# Designing a minibinder for a bacterial killer protein

A glutamine extends from a helix of the bacterial plasmid maintenance system killer protein, near the middle of the site explored here. Its side chain offers a partner two kinds of chemistry: a carbon stem to lean against, and an amide tip that can donate and accept hydrogen bonds.

The target sequence: MEMRFKDDVLERLESDARFDGGYPPQVVKKFRQRMQQIRAAQDERDLYQLHSLHCEKLKGDRSHQHSLRLNDQWRLIFELEGKGAAKVIAIVSIEDYH

The starting design, an 81-residue helical minibinder: MSKKEKKEKLLKEFLKLFIKYKKLFLELKKKGKASKKFERQFKIAEREAKKGIQGKLDEEDLEGQIWVVKNQIKVLKKKLQ

Predicted structure:
């Protein structure tokens, strides 16, 4: 999938191996693995089929957002932008999940 | 099946799929069809395969890598048809 970042910290977290963004090392490791998986996906349906990610649509005012699992405590938030061939996954945030 | 036995099974599956992926990627490269995107994805998977051999990938890591490599095999097979 084509990808963009809504947060420059997350873009740097993928691109700069020395940068941890203040996140725990295991979260950083999982974030980078998720970037690889997303870039290999053809669209969001591939991500929803990968059961270990527990992809879900958020509710209420956040219903335009999706989440996937980084580990038991942290999730990645993303949005889908555009249509058809112009569709892009927008990486929004890493959030504590409890 | 024990947790260790499942991890070993997943590692064997990942490495088997990676070998298949590598063959397809090299064929694509030989035909001049390997884009920068395909090369970058291959290089990442190659590093993960090395980590797997070193015992550095857990079960979840291996499941994720199997999924990535299966998707790439499908894409490369279509490009080579």
């Amino acid at each position: 999938m084509e990808m963009r970042f809504k947060d420059d910290v997350l873009e740097r977290l993928e691109s700069d191996a020395r940068f941890d963004g203040g996140y725990p090392p295991q979260v950083v490791k999982k974030f980078r693995q998720r970037m690889q998986q997303i870039r290999a996906a053809q669209d969001e349906r591939d991500l929803y089929q990968l059961h270990s990610l527990h992809c879900e649509k958020l509710k209420g005012d956040r219903s335009h957002q999706h989440s996937l699992r980084l580990n038991d405590q942290w999730r990645l938030i993303f949005e889908l932008e555009g249509k058809g061939a112009a569709k892009v996954i927008a990486i929004v945030s890493i959030e504590d999940y409890h | 099946m024990s947790k260790k036995e499942k991890k070993e099974k997943l590692l064997k599956e990942f490495l088997k799929l990676f070998i298949k992926y590598k063959k397809l990627f090299l064929e694509l490269k030989k035909k001049g069809k390997a884009s920068k995107k395909f090369e970058r994805q291959f290089k990442i998977a190659e590093r993960e395969a090395k980590k797997g051999i070193q015992g550095k990938l857990d079960e979840e890591d291996l499941e994720g890598q199997i999924w990535v490599v299966k998707n790439q095999i499908k894409v490369l097979k279509k490009k080579l048809q």

A script chose the mutations and applied each set to the running best. All structures and binding outcomes came from computation, and none was measured.

In the starting model, the binder's third helix made most of the contacts. Its E60 and D61 formed salt bridges with basic target residues, its W67 and V68 lay against the target's surface, and its Q65 hydrogen-bonded to that central glutamine, Q36. From the binder's second helix, I44 also touched target Q36, while R40 sat near target R39.

## Trial 1: E48->F

Swapping in E48->F left the design a weaker predicted binder. On the binder's second helix, E48 had only grazed target Q36, and phenylalanine did the same. The contacts did not explain the loss, though trading a charged group for a greasy ring rarely helps unless the ring finds somewhere to bury itself.

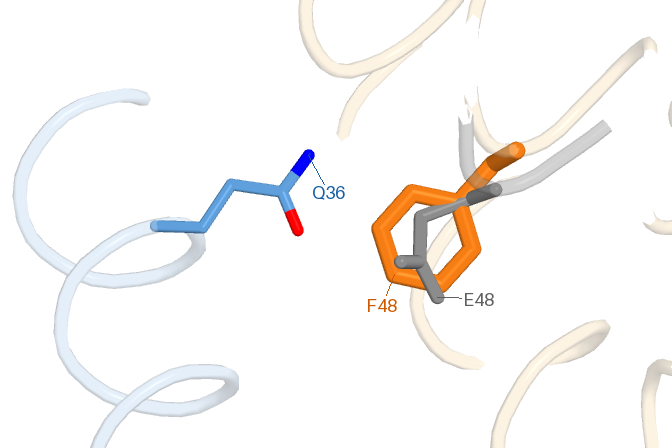
E48->F near target Q36, with the old side chain in gray, the new one in orange and the target in blue. Each close-up shows one of several predicted models, with close polar atoms joined by dashes; the text counts only contacts that most of the models share.

## Trial 2: V68->H

With V68->H in place, the target was predicted to be engaged far worse than by the running best. The binder's valine had nestled against target Q36, Q37 and A40, whereas the histidine variant could not be placed reliably. A larger, more polar ring probably fitted poorly in a space suited to a compact hydrophobic group.

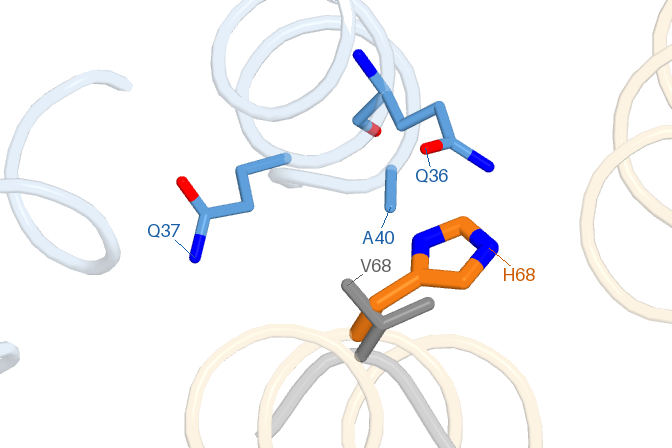
V68->H with target Q36, Q37 and A40.

## Trial 3: E48->Q/W67->T

The likely effect of E48->Q/W67->T, as modelled, was much weaker binding. Binder E48 had hardly reached target Q36, but W67 had spread across target Q37, A41, D46 and L50. No dependable bound structure emerged afterwards. Losing the broad tryptophan ring was the more plausible cause, although this trial could not separate the mutations.

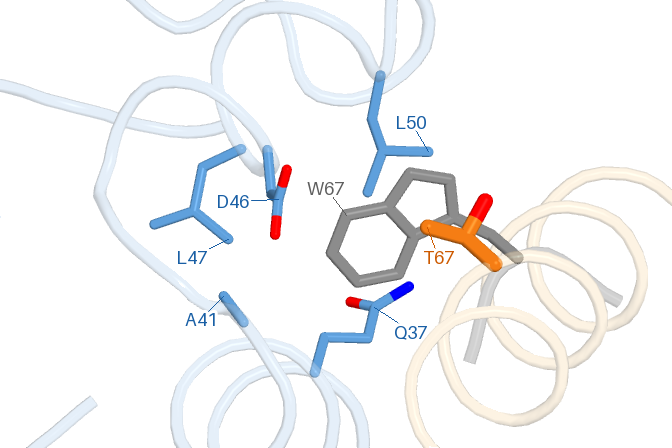
W67->T with target Q37, A41, D46, L47 and L50.

## Trial 4: Q65->G/N71->Y

Had Q65->G/N71->Y gone ahead, the design would have fallen far behind the running best in predicted binding. Binder Q65 had hydrogen-bonded to target Q36, and N71 had skimmed target A40 and D46. The variant's position on the target was uncertain. Glycine removes the amide and tends to loosen helices, while tyrosine adds bulk, so either could have been responsible.

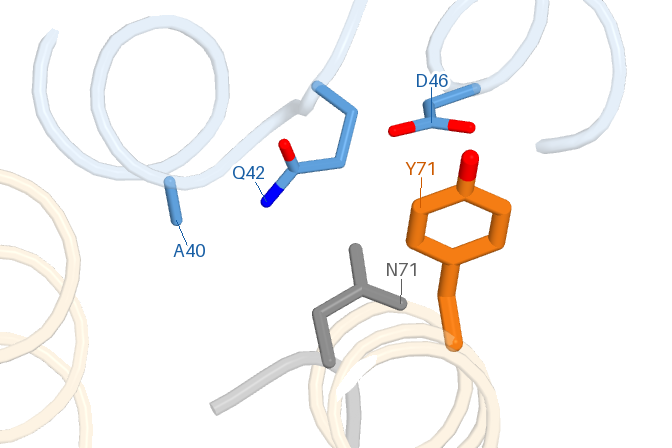
N71->Y with target A40, Q42 and D46.

## Trial 5: R40->Y/Q41->L

Binding after R40->Y/Q41->L was predicted to improve. The binder's R40 had held its positive charge close to that of target R39. Tyrosine instead rested against that arginine and hydrogen-bonded to target E14. Next door, binder Q41 had made only glancing contacts, whereas leucine settled onto target R39 and A40.

Relief of charge repulsion and closer packing may both have helped, since an arginine's long stem can support nonpolar neighbours. The pair was carried forward.

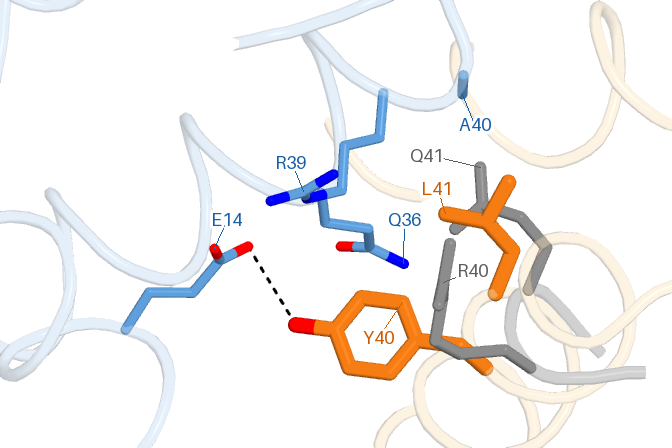
R40->Y/Q41->L with target E14, Q36, R39 and A40.

## Trial 6: W67->K

Introducing W67->K made the design a far weaker binder in the prediction. The tryptophan's footprint over target Q37, A41, D46 and L50 gave way to a complex too uncertain to interpret. Lysine might seem a natural partner for target D46, but a thin, charged chain probably could not replace a flat ring over the alanine and leucine.

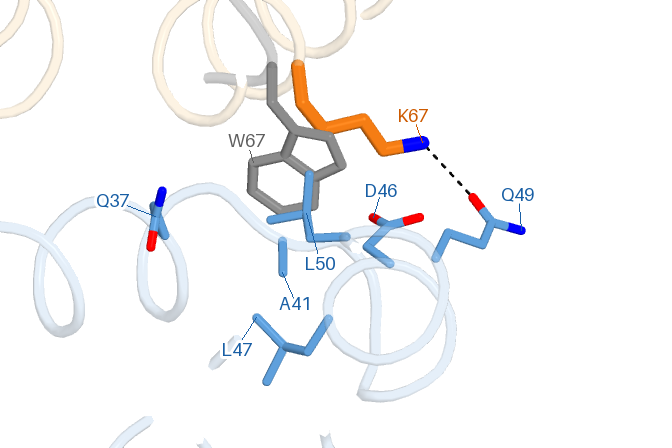
W67->K with target Q37, A41, D46, L47, Q49 and L50.

## Trial 7: A45->T

With A45->T in place, the modelled binder engaged the target better than the running best did. Alanine had scarcely reached target Q36, and threonine hydrogen-bonded to it. A hydroxyl on a short side chain apparently suited the distance to that amide. Binder K37 also gained a salt bridge with target E2, and T45 joined the running best.

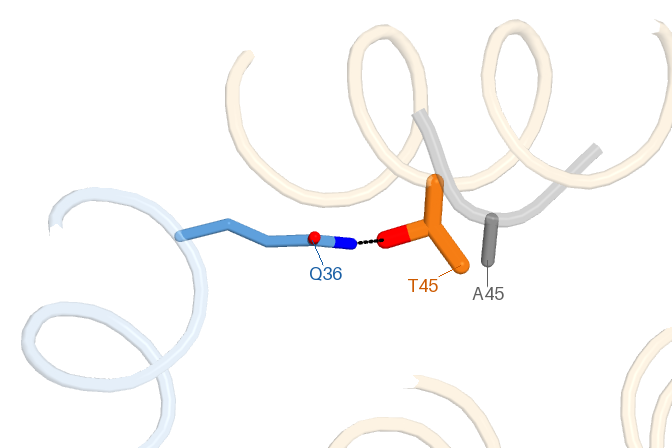
A45->T with target Q36.

## Trial 8: W67->I/Q72->L

The expected effect of W67->I/Q72->L was a large drop in binding. Of the target patch that tryptophan had covered, isoleucine reached only L50. Binder L72 sat against target A40, which Q72 had merely brushed, but binder V68 lost its contact with that alanine. The shrunken footprint at position 67 looked the likelier cause, though it was not tested alone.

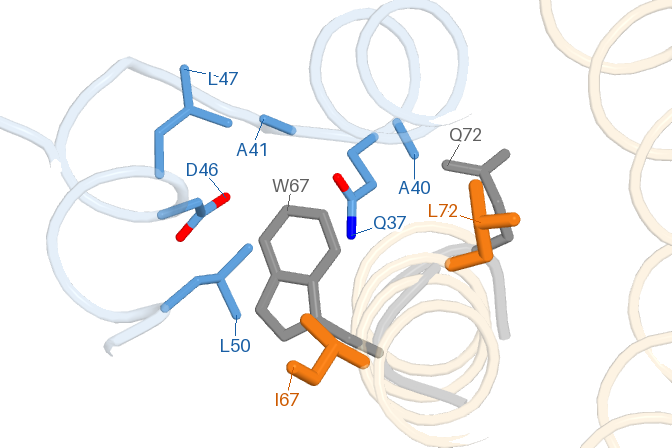
W67->I/Q72->L with target Q37, A40, A41, D46, L47 and L50.

## Trial 9: I44->L/T45->Y

If I44->L/T45->Y had been adopted, predicted binding would have fallen far below that of the running best. Leucine touched target Q36 as isoleucine had, while tyrosine replaced threonine's hydrogen bond to Q36 with simple packing. Binder Y40 came away from target R39, and binder L41 from target A40.

New contacts from binder W67 and N71 to target A40 did not compensate. The bulky tyrosine may have displaced the second helix, although the leucine could also have contributed.

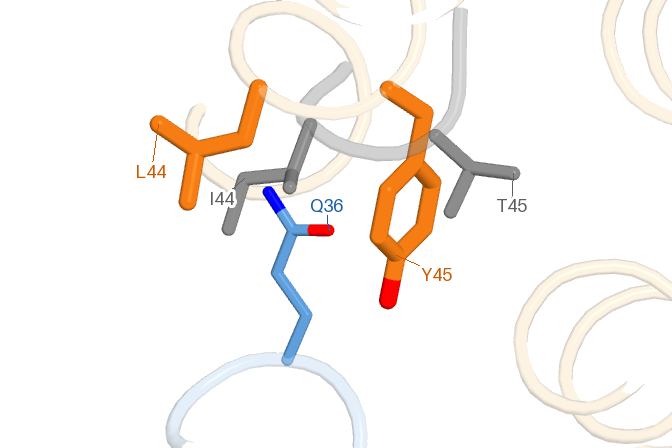
I44->L/T45->Y with target Q36.

## Trial 10: K37->D/W67->I

Computed binding after K37->D/W67->I was sharply reduced. Binder K37 had formed a salt bridge with target E2, while aspartate, now of like charge, made little contact with it. Isoleucine at binder position 67 again kept only target L50. Each mutation removed an interaction, so the blame could not be assigned to one.

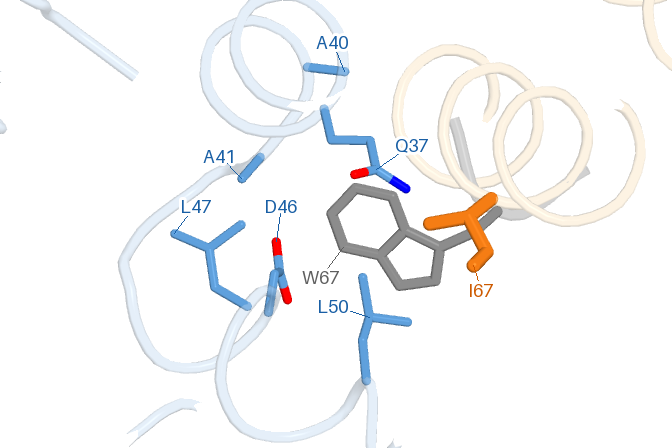
W67->I with target Q37, A40, A41, D46, L47 and L50.

## Trial 11: L41->R

Swapping in L41->R gave a much weaker predicted binder. In the running best, this leucine lay against target Q36, R39 and A40. Arginine kept only R39, adding a hydrogen bond to its backbone. Binder N71 gained packing against target A40, but binder Y40, T45 and V68 lost contacts with target R39, Q36 and A40, respectively. A long, positive side chain beside the target's arginine seemed to unsettle the surrounding interface.

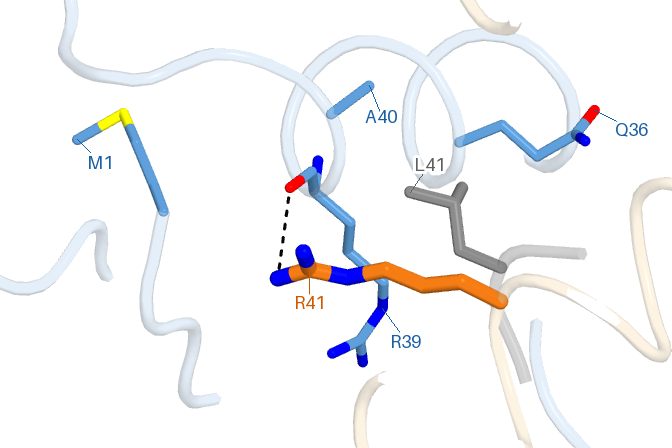
L41->R with target M1, Q36, R39 and A40.

## Trial 12: E60->H

With E60->H in place, the target was predicted to be engaged about as well as by the running best. Binder E60 had been forming salt bridges with target K30 and R69, and histidine found no lasting partner. Exposed salt bridges often contribute little because water competes for the charges, which might explain the tolerance. The running best kept E60.

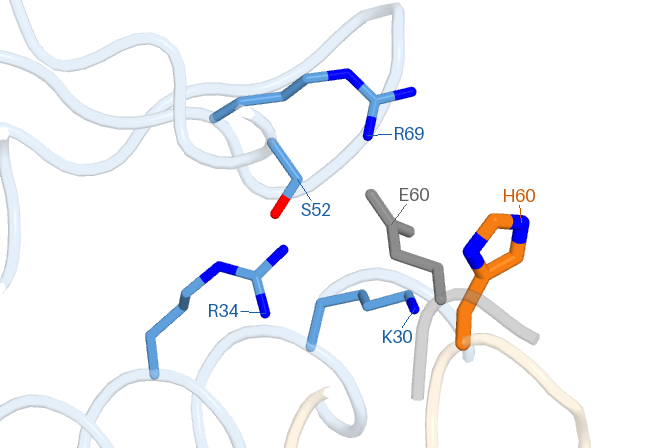
E60->H with target K30, R34, S52 and R69.

## Trial 13: W67->R

The predicted effect of W67->R was far weaker binding. Arginine touched target L50 and hydrogen-bonded to target Q49, but gave up the packing against Q37, A41 and D46. Elsewhere, binder E60 gained a salt bridge with target R34, and binder N71 a hydrogen bond with target D46. These polar additions were apparently a poor exchange for the surface that tryptophan had covered.

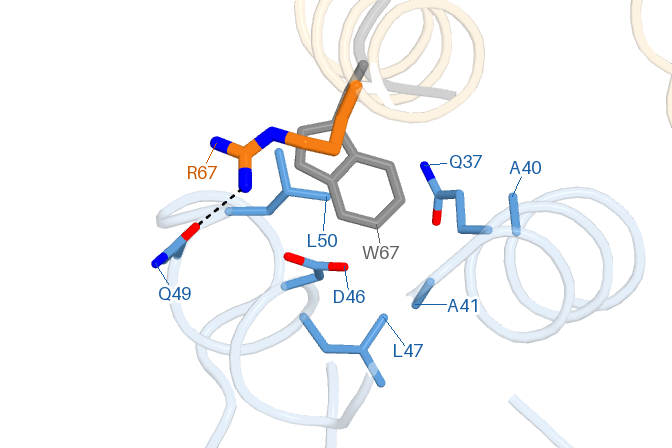
W67->R with target Q37, A40, A41, D46, L47, Q49 and L50.

## Trial 14: Q65->H

Had Q65->H gone ahead, the running best would have been replaced by a far poorer predicted binder. Glutamine's hydrogen bond to target Q36 disappeared, and histidine only skimmed target Q33 and Q36. The hydrogen bonds from binder T45 to target Q36 and from binder D61 to target Q33 went too. This suggested that Q65 supported a polar network that the shorter, stiffer histidine could not maintain.

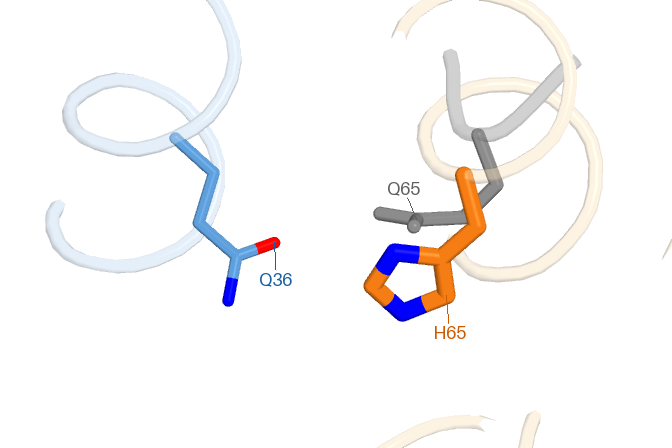
Q65->H with target Q36.

## Trial 15: N71->I

Binding after N71->I improved, according to the model. Asparagine had hovered at the edge of target A40 and D46, whereas isoleucine pressed against D46. Binder W67, a helical turn away, also extended its contacts to target L47. The branched hydrophobic side chain may have filled out the packing beside the tryptophan. Although the salt bridge from binder K37 to target E2 was lost, I71 was carried forward.

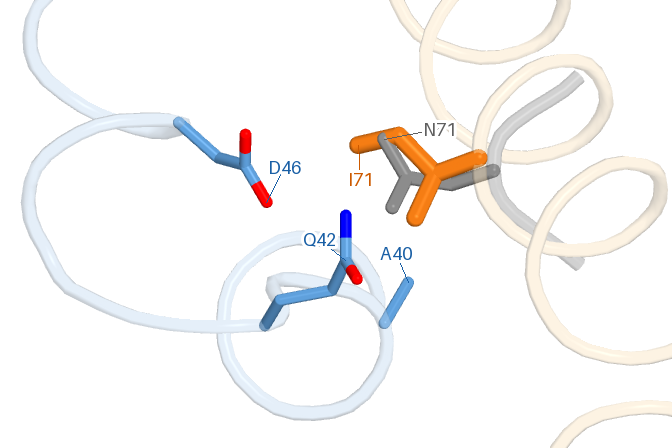
N71->I with target A40, Q42 and D46.

## Trial 16: Q65->F

Bringing in Q65->F left the design with much weaker predicted binding. Phenylalanine lay against target Q33 and Q36 but could not supply glutamine's hydrogen bond. Binder T45 and V68 lost their interactions with target Q36, and binder Y40 parted from target R39. As with histidine, a ring in place of the amide appeared to disturb its neighbours.

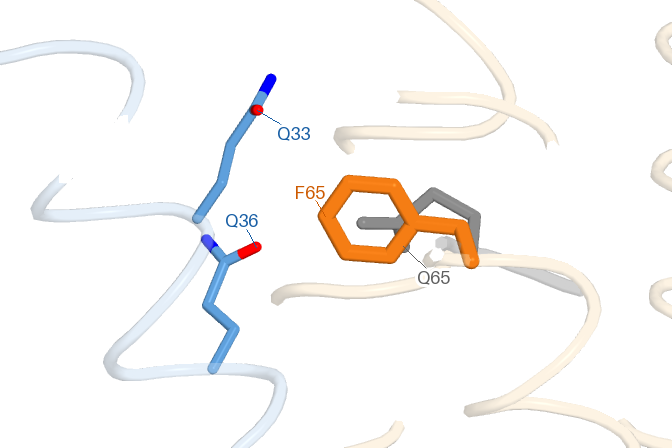
Q65->F with target Q33 and Q36.

## Trial 17: Q72->V

With Q72->V in place, predicted binding roughly matched that of the running best. By this stage, binder Q72 rested on target A40 and hydrogen-bonded to its backbone, and valine hardly reached it. New contacts elsewhere may have offset the loss: binder K37 bonded to the backbone of target R39, while binder L41 and E60 met target Q36 and S52, respectively. Q72 stayed.

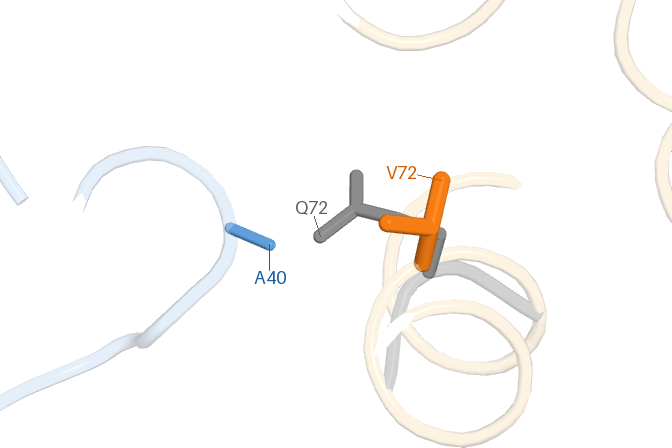
Q72->V with target A40.

## The final design

The best design overall carried R40->Y/Q41->L/A45->T/N71->I. It was predicted to bind far better than the starting design, and its interface was modelled with confidence.

Its sequence: MSKKEKKEKLLKEFLKLFIKYKKLFLELKKKGKASKKFEYLFKITEREAKKGIQGKLDEEDLEGQIWVVKIQIKVLKKKLQ

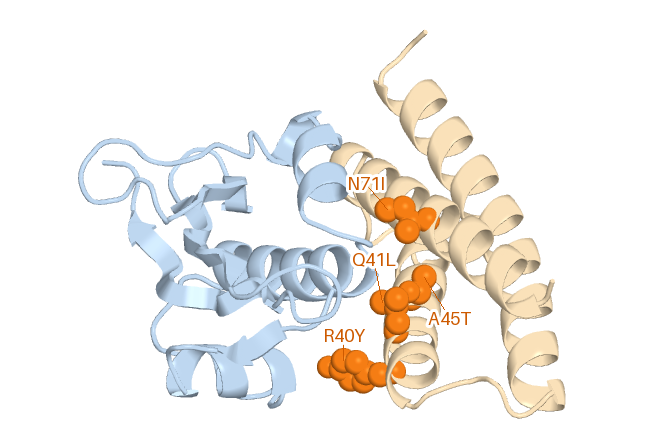
The whole final complex, with the target in pale blue, the binder in pale orange and the side chains that differ from the start as orange spheres.

## What this target wants

On the binder's third helix, the predictions favored a broad aromatic ring with compact hydrophobic neighbours. W67 covered target Q37, A41, D46, L47 and L50, V68 fitted against target Q36, Q37 and A40, and I71 leaned on target D46. Every variant that replaced W67 or V68 fared far worse.

Around target Q36, they favored well-placed hydrogen bonds from binder Q65 and T45, with I44 packed alongside. Beside target R39, they favored uncharged side chains with surface to offer, here the binder's Y40 and L41 together. Binder positions 60 and 72 each tolerated the one substitution tried alone there, despite their attractive polar contacts.

The changes to avoid, by these predictions, were a small or charged replacement for the binder's W67, histidine at 68, a ring at 65, phenylalanine at the peripheral position 48, and positive charge facing target R39.